Nanobody design against a Thermoplasmata isochorismatase-like protein

A glutamate in a loop of the target sits among aromatic and polar side chains of the starting binder, with a short target strand nearby. The target is an isochorismatase-like domain-containing protein from a Thermoplasmata archaeon, and the binder is a 122-residue nanobody. All structures and binding effects here are computed estimates that only experiments could confirm.

Target sequence: MVEIQESSFGSITVRGRRYNHDVWILADGSVEERKGGYHMFLEAEVQTLIKKGTEVIVVGTGTSGCVEIDPSAEQLARARGIEIVCDITPRAVEEYNRLTSKGKKVAAAFHVTC

Starting binder: QVQLVESGGGSAQPGGSLRLSCAVSGSIENLLKLGWFRQAPGKQRELVARILRSDGRKNYADSVKGRFTISRDNGWNTVYLQSNSLKPEDSAVYYCNVRDYNERKRRMFFYWGQGTQVTVSS

Predicted structure:
């Protein structure tokens, strides 16, 4: 079974539980509500997501790609040797599932609306 | 490699105007958007205006609607921001950005300029 079963406008289903808001998924698999960034993926989000031994961060930018990656977020991730992989949320979900299936320690931020 | 160079920043009085320009050069595979963002001290970087390549649609932050106009040249190599009726609240570093999609890597890439300061006296 893949980690993320579904994403649609306004929701995402992680390990059988549906969330009707943006989420962070930490590298240990815990799911939190994503707050503070809205349409910017922020350095503070990277500080949260690099906990728990993260190897890669996946960012879903929304169904229409409204989220931008703040350069300070990229700089912090790069300084820690962590790649940010970014796409529209439907494709980012596929990438998240692929990386976790390979045993990578993956953290994520998913914007579930536009 | 992609380079973005902003120009046109500076000081203005309230009610004044500035025209910002951003020259985009280098190899962009699949341009998705051109945009302007700004960041004031202690604040999150925020969208000011953007143009979508797919249909030419423009989006503006509510705080600048009716005062700022985004435009571009025909070749999508220069993006402009005409900033009219300036307010002290518009003071910030303004950044242009490009979103590119790399088909082979199946990834979005974001390119940012170094920024140009806009200062509106209070």
């Amino acid at each position: 079974m893949v980690e993320i079963q579904e994403s649609s406008f306004g929701s995402i289903t992680v390990r059988g539980r549906r969330y009707n808001h943006d989420v962070w998924i930490l590298a240990d698999g815990s799911v939190e509500e994503r707050k503070g960034g809205y349409h910017m993926f922020l350095e503070a989000e990277v500080q949260t997501l690099i906990k728990k031994g993260t190897e890669v961060i996946v960012v879903g930018t929304g169904t229409s790609g409204c989220v931008e990656i703040d350069p300070s977020a990229e700089q912090l991730a790069r300084a820690r040797g962590i790649e940010i992989v970014c796409d529209i949320t439907p494709r980012a979900v596929e990438e998240y599932n692929r990386l976790t299936s390979k045993g990578k320690k993956v953290a994520a931020a998913f914007h579930v609306t536009c | 490699q992609v380079q973005l160079v902003e120009s046109g920043g500076g000081s203005a009085q309230p009610g004044g105007s500035l025209r910002l320009s951003c020259a985009v050069s280098g190899s962009i595979e699949n341009l998705l958007k051109l945009g302007w963002f700004r960041q004031a001290p202690g604040k999150q970087r925020e969208l000011v205006a953007r143009i979508l390549r797919s249909d030419g649609r423009k989006n503006y932050a509510d705080s600048v609607k009716g005062r700022f106009t985004i435009s571009r040249d025909n070749g999508w190599n220069t993006v402009y921001l005409q900033s009219n009726s300036l307010k002290p609240e518009d003071s910030a570093v303004y950044y242009c950005n490009v979103r590119d999609y790399n088909e082979r890597k199946r990834r979005m890439f974001f390119y940012w300029g170094q920024g140009t300061q806009v200062t509106v006296s209070s």

Numbering is sequential along each chain, not an antibody scheme. The glutamate is target E68. Binder framework residues F37, Q44, R45 and W112 cover the surface around target M40 and P71, while CDR3 runs from E68 along the strand containing C86. Each variant mutates the baseline, the best binder so far, and is compared with it.

1. With R to Q at position 99, the variant is predicted to perform worse than the baseline. In CDR3, R99 hydrogen-bonds to the backbone of target G65 and V67 and forms a salt bridge with E68. The shorter, neutral glutamine only grazes these residues, suggesting that reach and charge matter here.

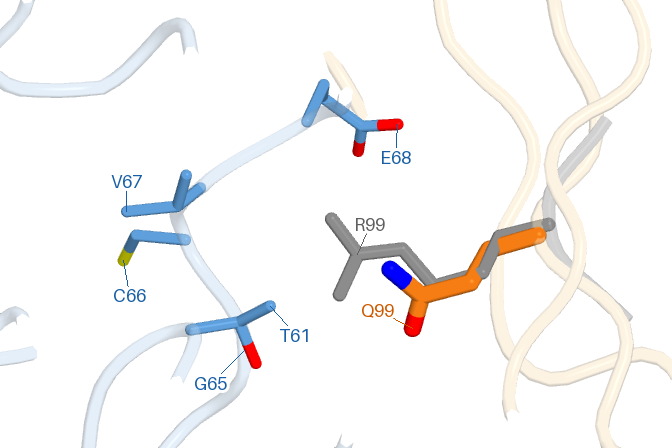
R to Q at position 99 beside target G65, V67 and E68, with the old side chain gray, the new one orange and target residues blue. These views use one predicted model apiece and draw its polar contacts as dashes; the text counts only contacts that most of the models share.

2. N to T at position 97 with F to L at position 110 is, in short, predicted to be far worse. In the baseline's CDR3, N97 hydrogen-bonds to target E68, and F110 rests against E68, I69 and C86. The variant has no reliable modelled placement, so its contacts cannot explain the result.

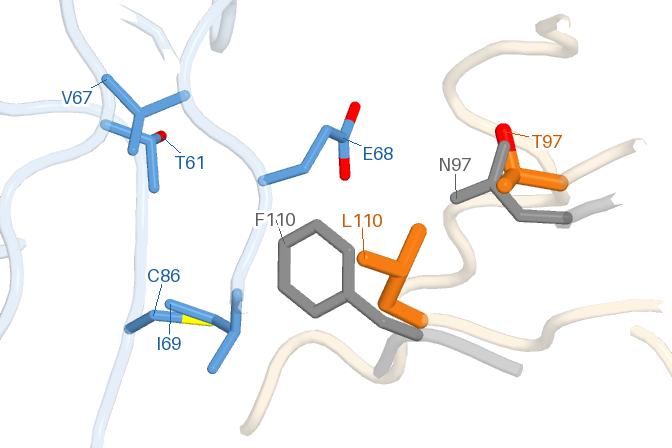
N to T at position 97 and F to L at position 110, near target E68, I69 and C86.

3. The next variant carries F to N at position 110 alone. Predicted verdict: an impaired binder. Asparagine only brushes the target residues that the ring covers, and binder N97 loses its hydrogen bond to E68. The likely problem is that contact is surrendered with nothing to replace it.

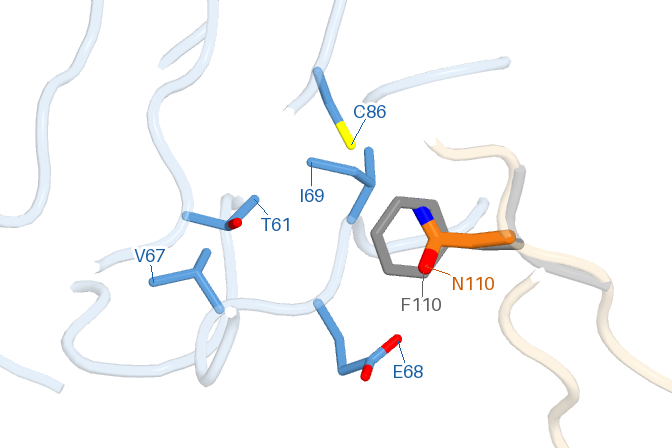
F to N at position 110, near target E68, I69 and C86.

4. For R to Q at position 99 with F to Y at position 110, the predicted verdict is strongly unfavorable. No dependable binding arrangement emerges. Glutamine already hurts alone, and tyrosine's extra hydroxyl may add strain beside target E68 and I69, but that mutation is not isolated.

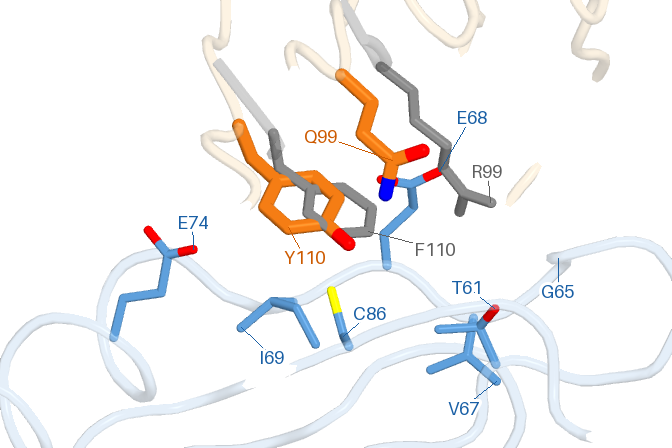
R to Q at position 99 and F to Y at position 110, near target G65, E68 and I69.

5. With I to L at position 28 and Y to R at position 101, the variant is predicted to outperform the baseline, and replaces it. Position 28, in CDR1, makes no lasting target contact either way. In CDR3, Y101 lies against target R91, and arginine keeps that contact while adding a salt bridge to D87. The bridge plausibly outweighs repulsion from R91, though neither mutation is tested alone.

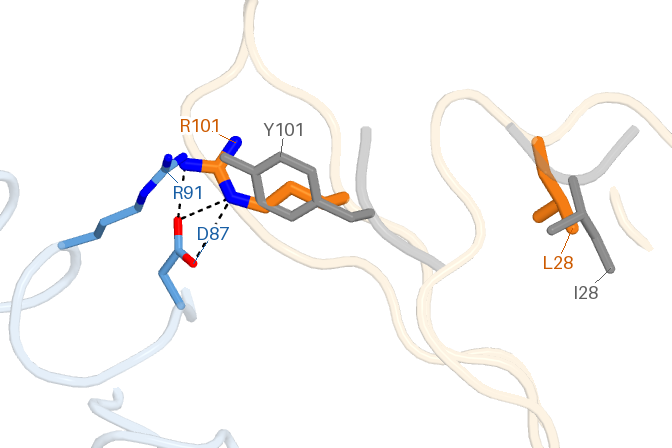
I to L at position 28 and Y to R at position 101, with target D87 and R91.

6. E to L at position 103 with R to Q at position 106 is expected to be much worse. Both CDR3 residues face a charged target helix: E103 pairs with R91, while R106 pairs with E95 and leans against the like-charged R98. Leucine loses contact and glutamine merely skims E95, so the missing salt bridges are the probable cause.

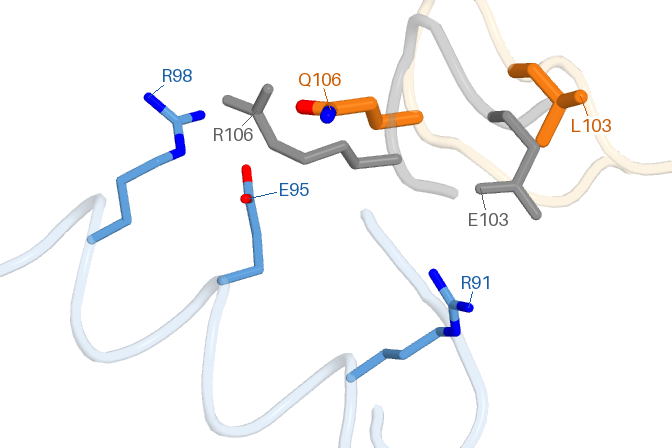
E to L at position 103 and R to Q at position 106, near target R91, E95 and R98.

7. This variant carries K to R at position 33 and M to L at position 108. Predicted verdict: an improved binder, and the new baseline. In CDR1, arginine keeps lysine's hydrogen bond to the target G65 backbone. In CDR3, leucine keeps methionine's backbone pairing with C86 and its fit against C86 and D87. Binder W112 trades a hydrogen bond to the I69 backbone for contact with E68. These small changes do not clearly explain the gain.

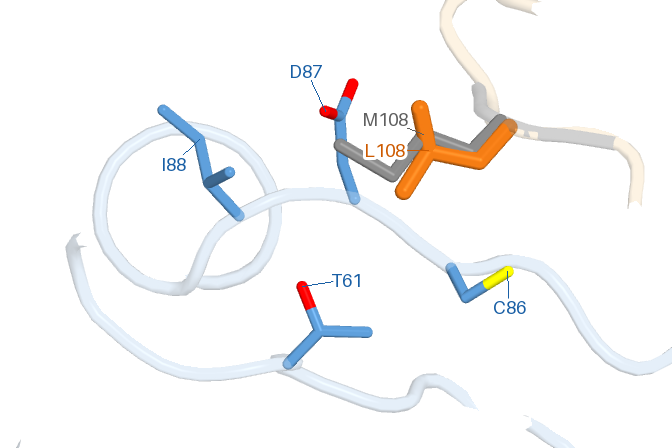
M to L at position 108, beside target C86, D87 and I88.

8. For R to Y at position 106 with R to M at position 107, the computed verdict is heavily unfavorable. Tyrosine loses the salt bridge to target E95. R107, also in CDR3, pairs with target E83, hydrogen-bonds to the I84 backbone and lies against V85, whereas methionine only grazes C86 and D87. Binder R101 and E103 also lose contact with R91, suggesting that the loop loosens more widely.

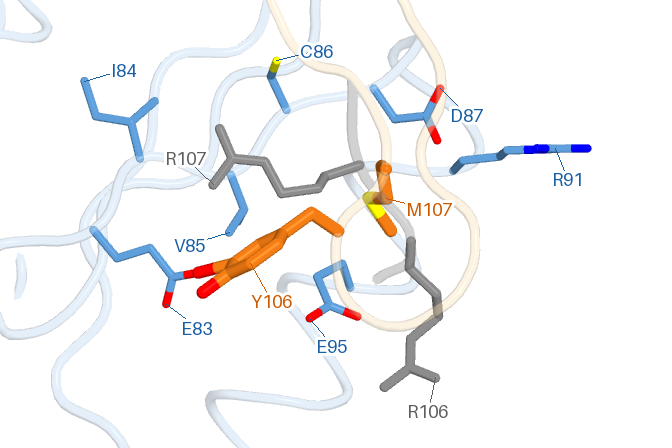
R to Y at position 106 and R to M at position 107, near target E83, V85 and E95.

9. With R to L at position 33 and R to P at position 106, the variant is predicted to fall far below the baseline. Leucine's side chain cannot hydrogen-bond to target G65, and proline gives up E95 and R98. Binder R101 and E103 again lose R91, and R107 loses its bond to I84. Proline's constrained backbone may distort CDR3, though either mutation could contribute.

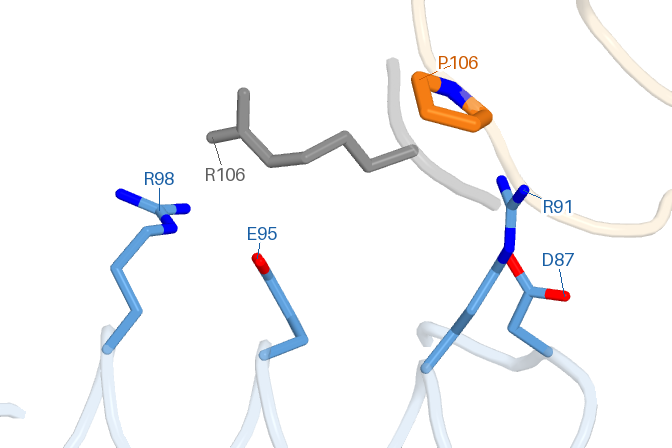
R to P at position 106, near target R91, E95 and R98.

10. R to K at position 33 with R to L at position 107 comes out far worse in the prediction. Lysine keeps the bond to target G65 and adds a salt bridge to E68. Leucine still touches V85 but loses E83 and I84, and binder R106 slips off R98. Since lysine serves in earlier baselines, leucine is the likelier cause.

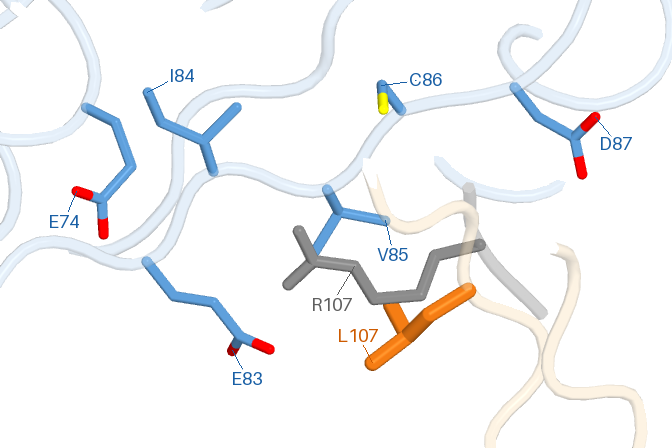
R to L at position 107, beside target E83, I84 and V85.

11. Here the only mutation is R to V at position 33. Predicted verdict: a weaker binder. Short, nonpolar valine makes no sustained target contact, losing the hydrogen bond to the G65 backbone. This position appears to need a long hydrogen-bond donor, as both lysine and arginine are.

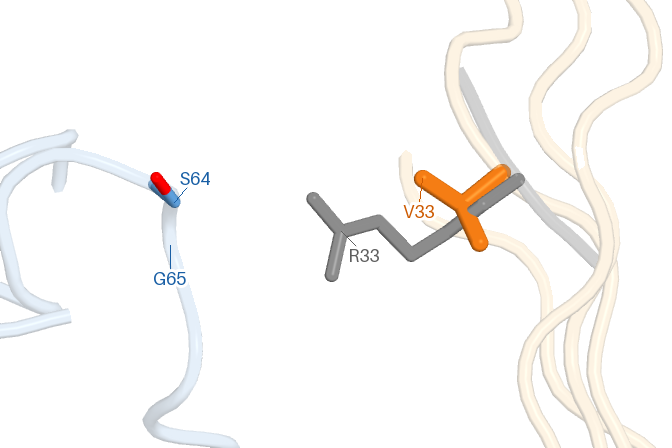
R to V at position 33, near target S64 and G65.

12. For R to K at position 99 with R to Y at position 101, the expected effect on binding is strongly unfavorable. Lysine retains target G65 but loses V67 and E68, while tyrosine stays against R91 without the D87 salt bridge. Binder R33, N97 and E103 also lose polar contacts. Charge alone may not replace arginine's branched donor group at position 99, although the two mutations are not separated.

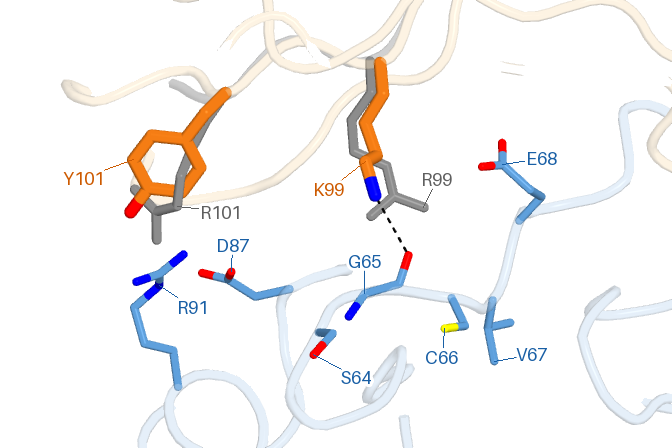
R to K at position 99 and R to Y at position 101, near target G65, E68, D87 and R91.

13. With F to D at position 110, the variant is predicted to beat the baseline and is carried forward. Aspartate gives up the ring's contact with target C86, stays against E68 and hydrogen-bonds to the I69 backbone. Binder N97 and R99 lose their bonds to E68, but R50 in CDR2 gains a salt bridge to it, and W112 gains contact with M40 and a bond to I69. This rearrangement, not seen with asparagine, may offset placing one acid beside another.

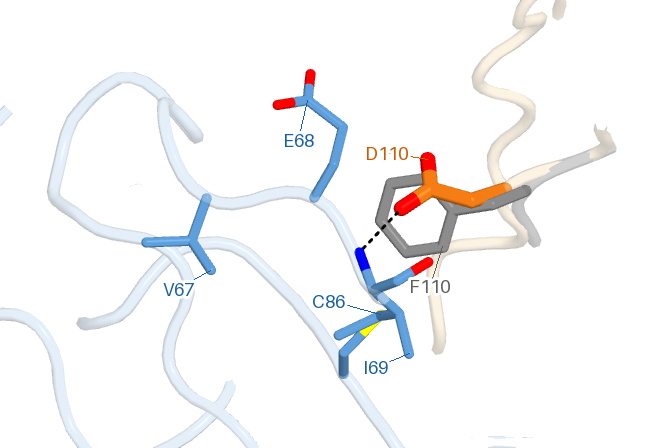
F to D at position 110, beside target E68, I69 and C86.

14. N to S at position 97 with R to F at position 99 is, in brief, predicted to be much worse. No trustworthy placement is found. N97 now only brushes target E68, whereas R99 still bonds to the G65 and V67 backbone. A phenyl ring cannot donate those bonds, making it the likelier source of trouble.

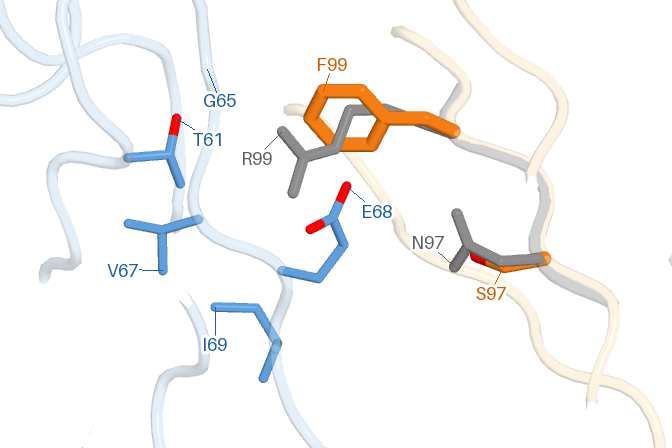
N to S at position 97 and R to F at position 99, laid onto the baseline's pose near target G65, V67 and E68.

15. This variant carries E to S at position 29 and K to L at position 105. Predicted verdict: a roughly equivalent binder, so the baseline stays. Neither position, in CDR1 and CDR3 respectively, holds a persistent target contact before or after, which probably explains the tolerance.

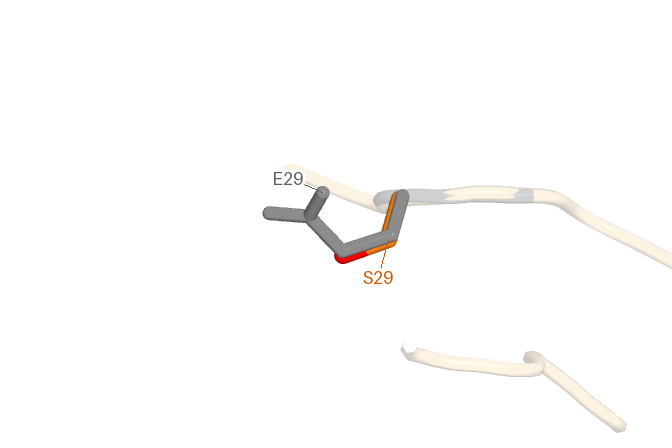
E to S at position 29, with no target residue close enough to draw.

16. For N to S at position 97 with R to S at position 99, the modelled verdict is sharply unfavorable. Neither serine keeps hold of the target, and the binder shifts. Its R50 loses E68, R107 loses V85 and W112 loses the bond to I69. This fits a role for R99 in setting the binder's position, though position 97 changes too.

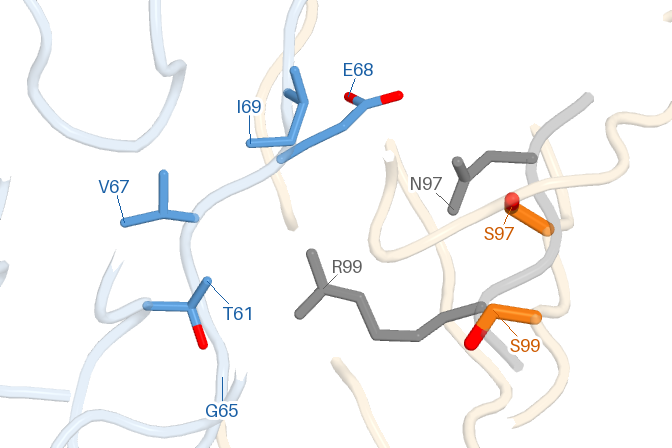
N to S at position 97 and R to S at position 99, near target G65, V67 and E68.

17. With E to D at position 103 and L to Q at position 108, the variant is predicted to perform far below the baseline. Aspartate keeps the charge but loses the salt bridge to target R91, perhaps through shorter reach. Glutamine preserves the backbone pairing with C86 and contact with D87, but no longer nestles against C86. Either loss could matter.

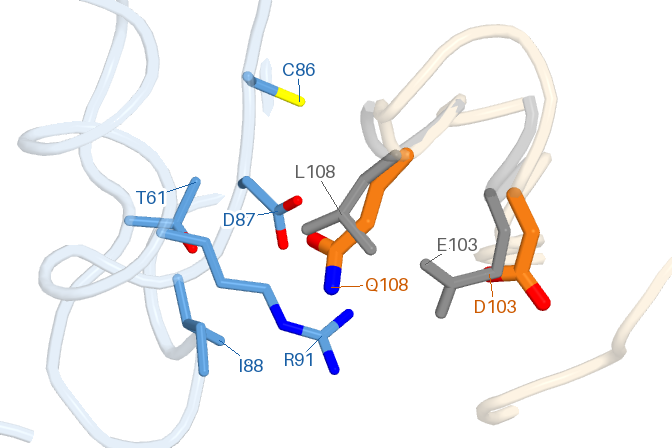
E to D at position 103 and L to Q at position 108, near target C86, D87 and R91.

18. R to N at position 99 with L to F at position 108 is expected to be far worse. The variant has no credible modelled arrangement. Asparagine may be too short for the target G65 and V67 backbone, and phenylalanine may crowd C86, but both explanations are inferences.

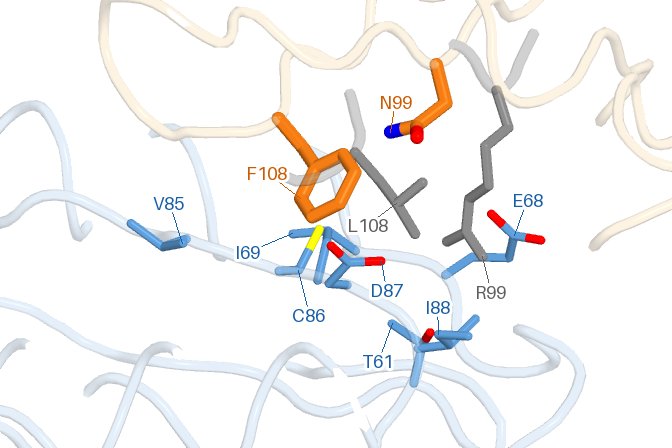
R to N at position 99 and L to F at position 108, near target E68, C86 and D87.

The best design is variant 13, which carries L28, R33, R101, L108 and D110. It is predicted to bind far better than the start, with a confidently modelled interface.

Final binder: QVQLVESGGGSAQPGGSLRLSCAVSGSLENLLRLGWFRQAPGKQRELVARILRSDGRKNYADSVKGRFTISRDNGWNTVYLQSNSLKPEDSAVYYCNVRDRNERKRRLFDYWGQGTQVTVSS

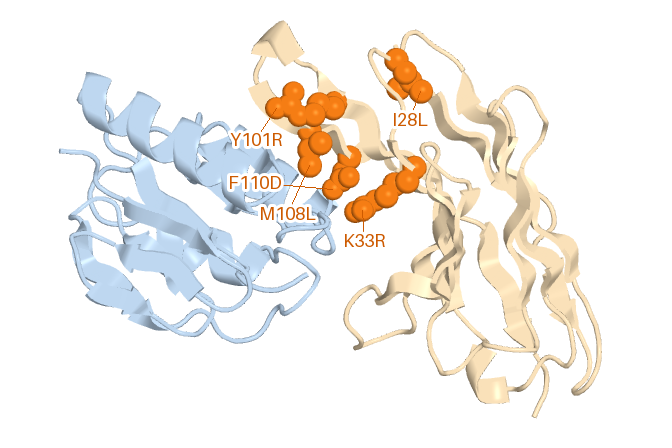
The final complex, with the target pale blue, the binder pale orange and side chains that differ from the start as orange spheres.

At the target's G65 to I69 loop, the predictions favor long hydrogen-bond donors: binder R99 for the G65 and V67 backbone, and R33 for G65. In the final model, R33 and R50 pair with E68, while D110 and W112 bond to the I69 backbone. Framework F37, Q44, R45 and W112 cover the M40 and P71 surface, although they are never mutated.

Along the target strand and helix, the predictions favor matched charges with enough reach: binder R107 for E83, R101 for D87 and E103 for R91. Position 108 suits a nonpolar side chain such as leucine against C86. R106 also seems worth keeping, though its bridge to E95 is absent from the final model. Much of this evidence comes from paired mutations. The predictions argue against replacing R99, putting a short nonpolar residue at position 33, using asparagine at position 110, or neutralizing the charged stretch of CDR3.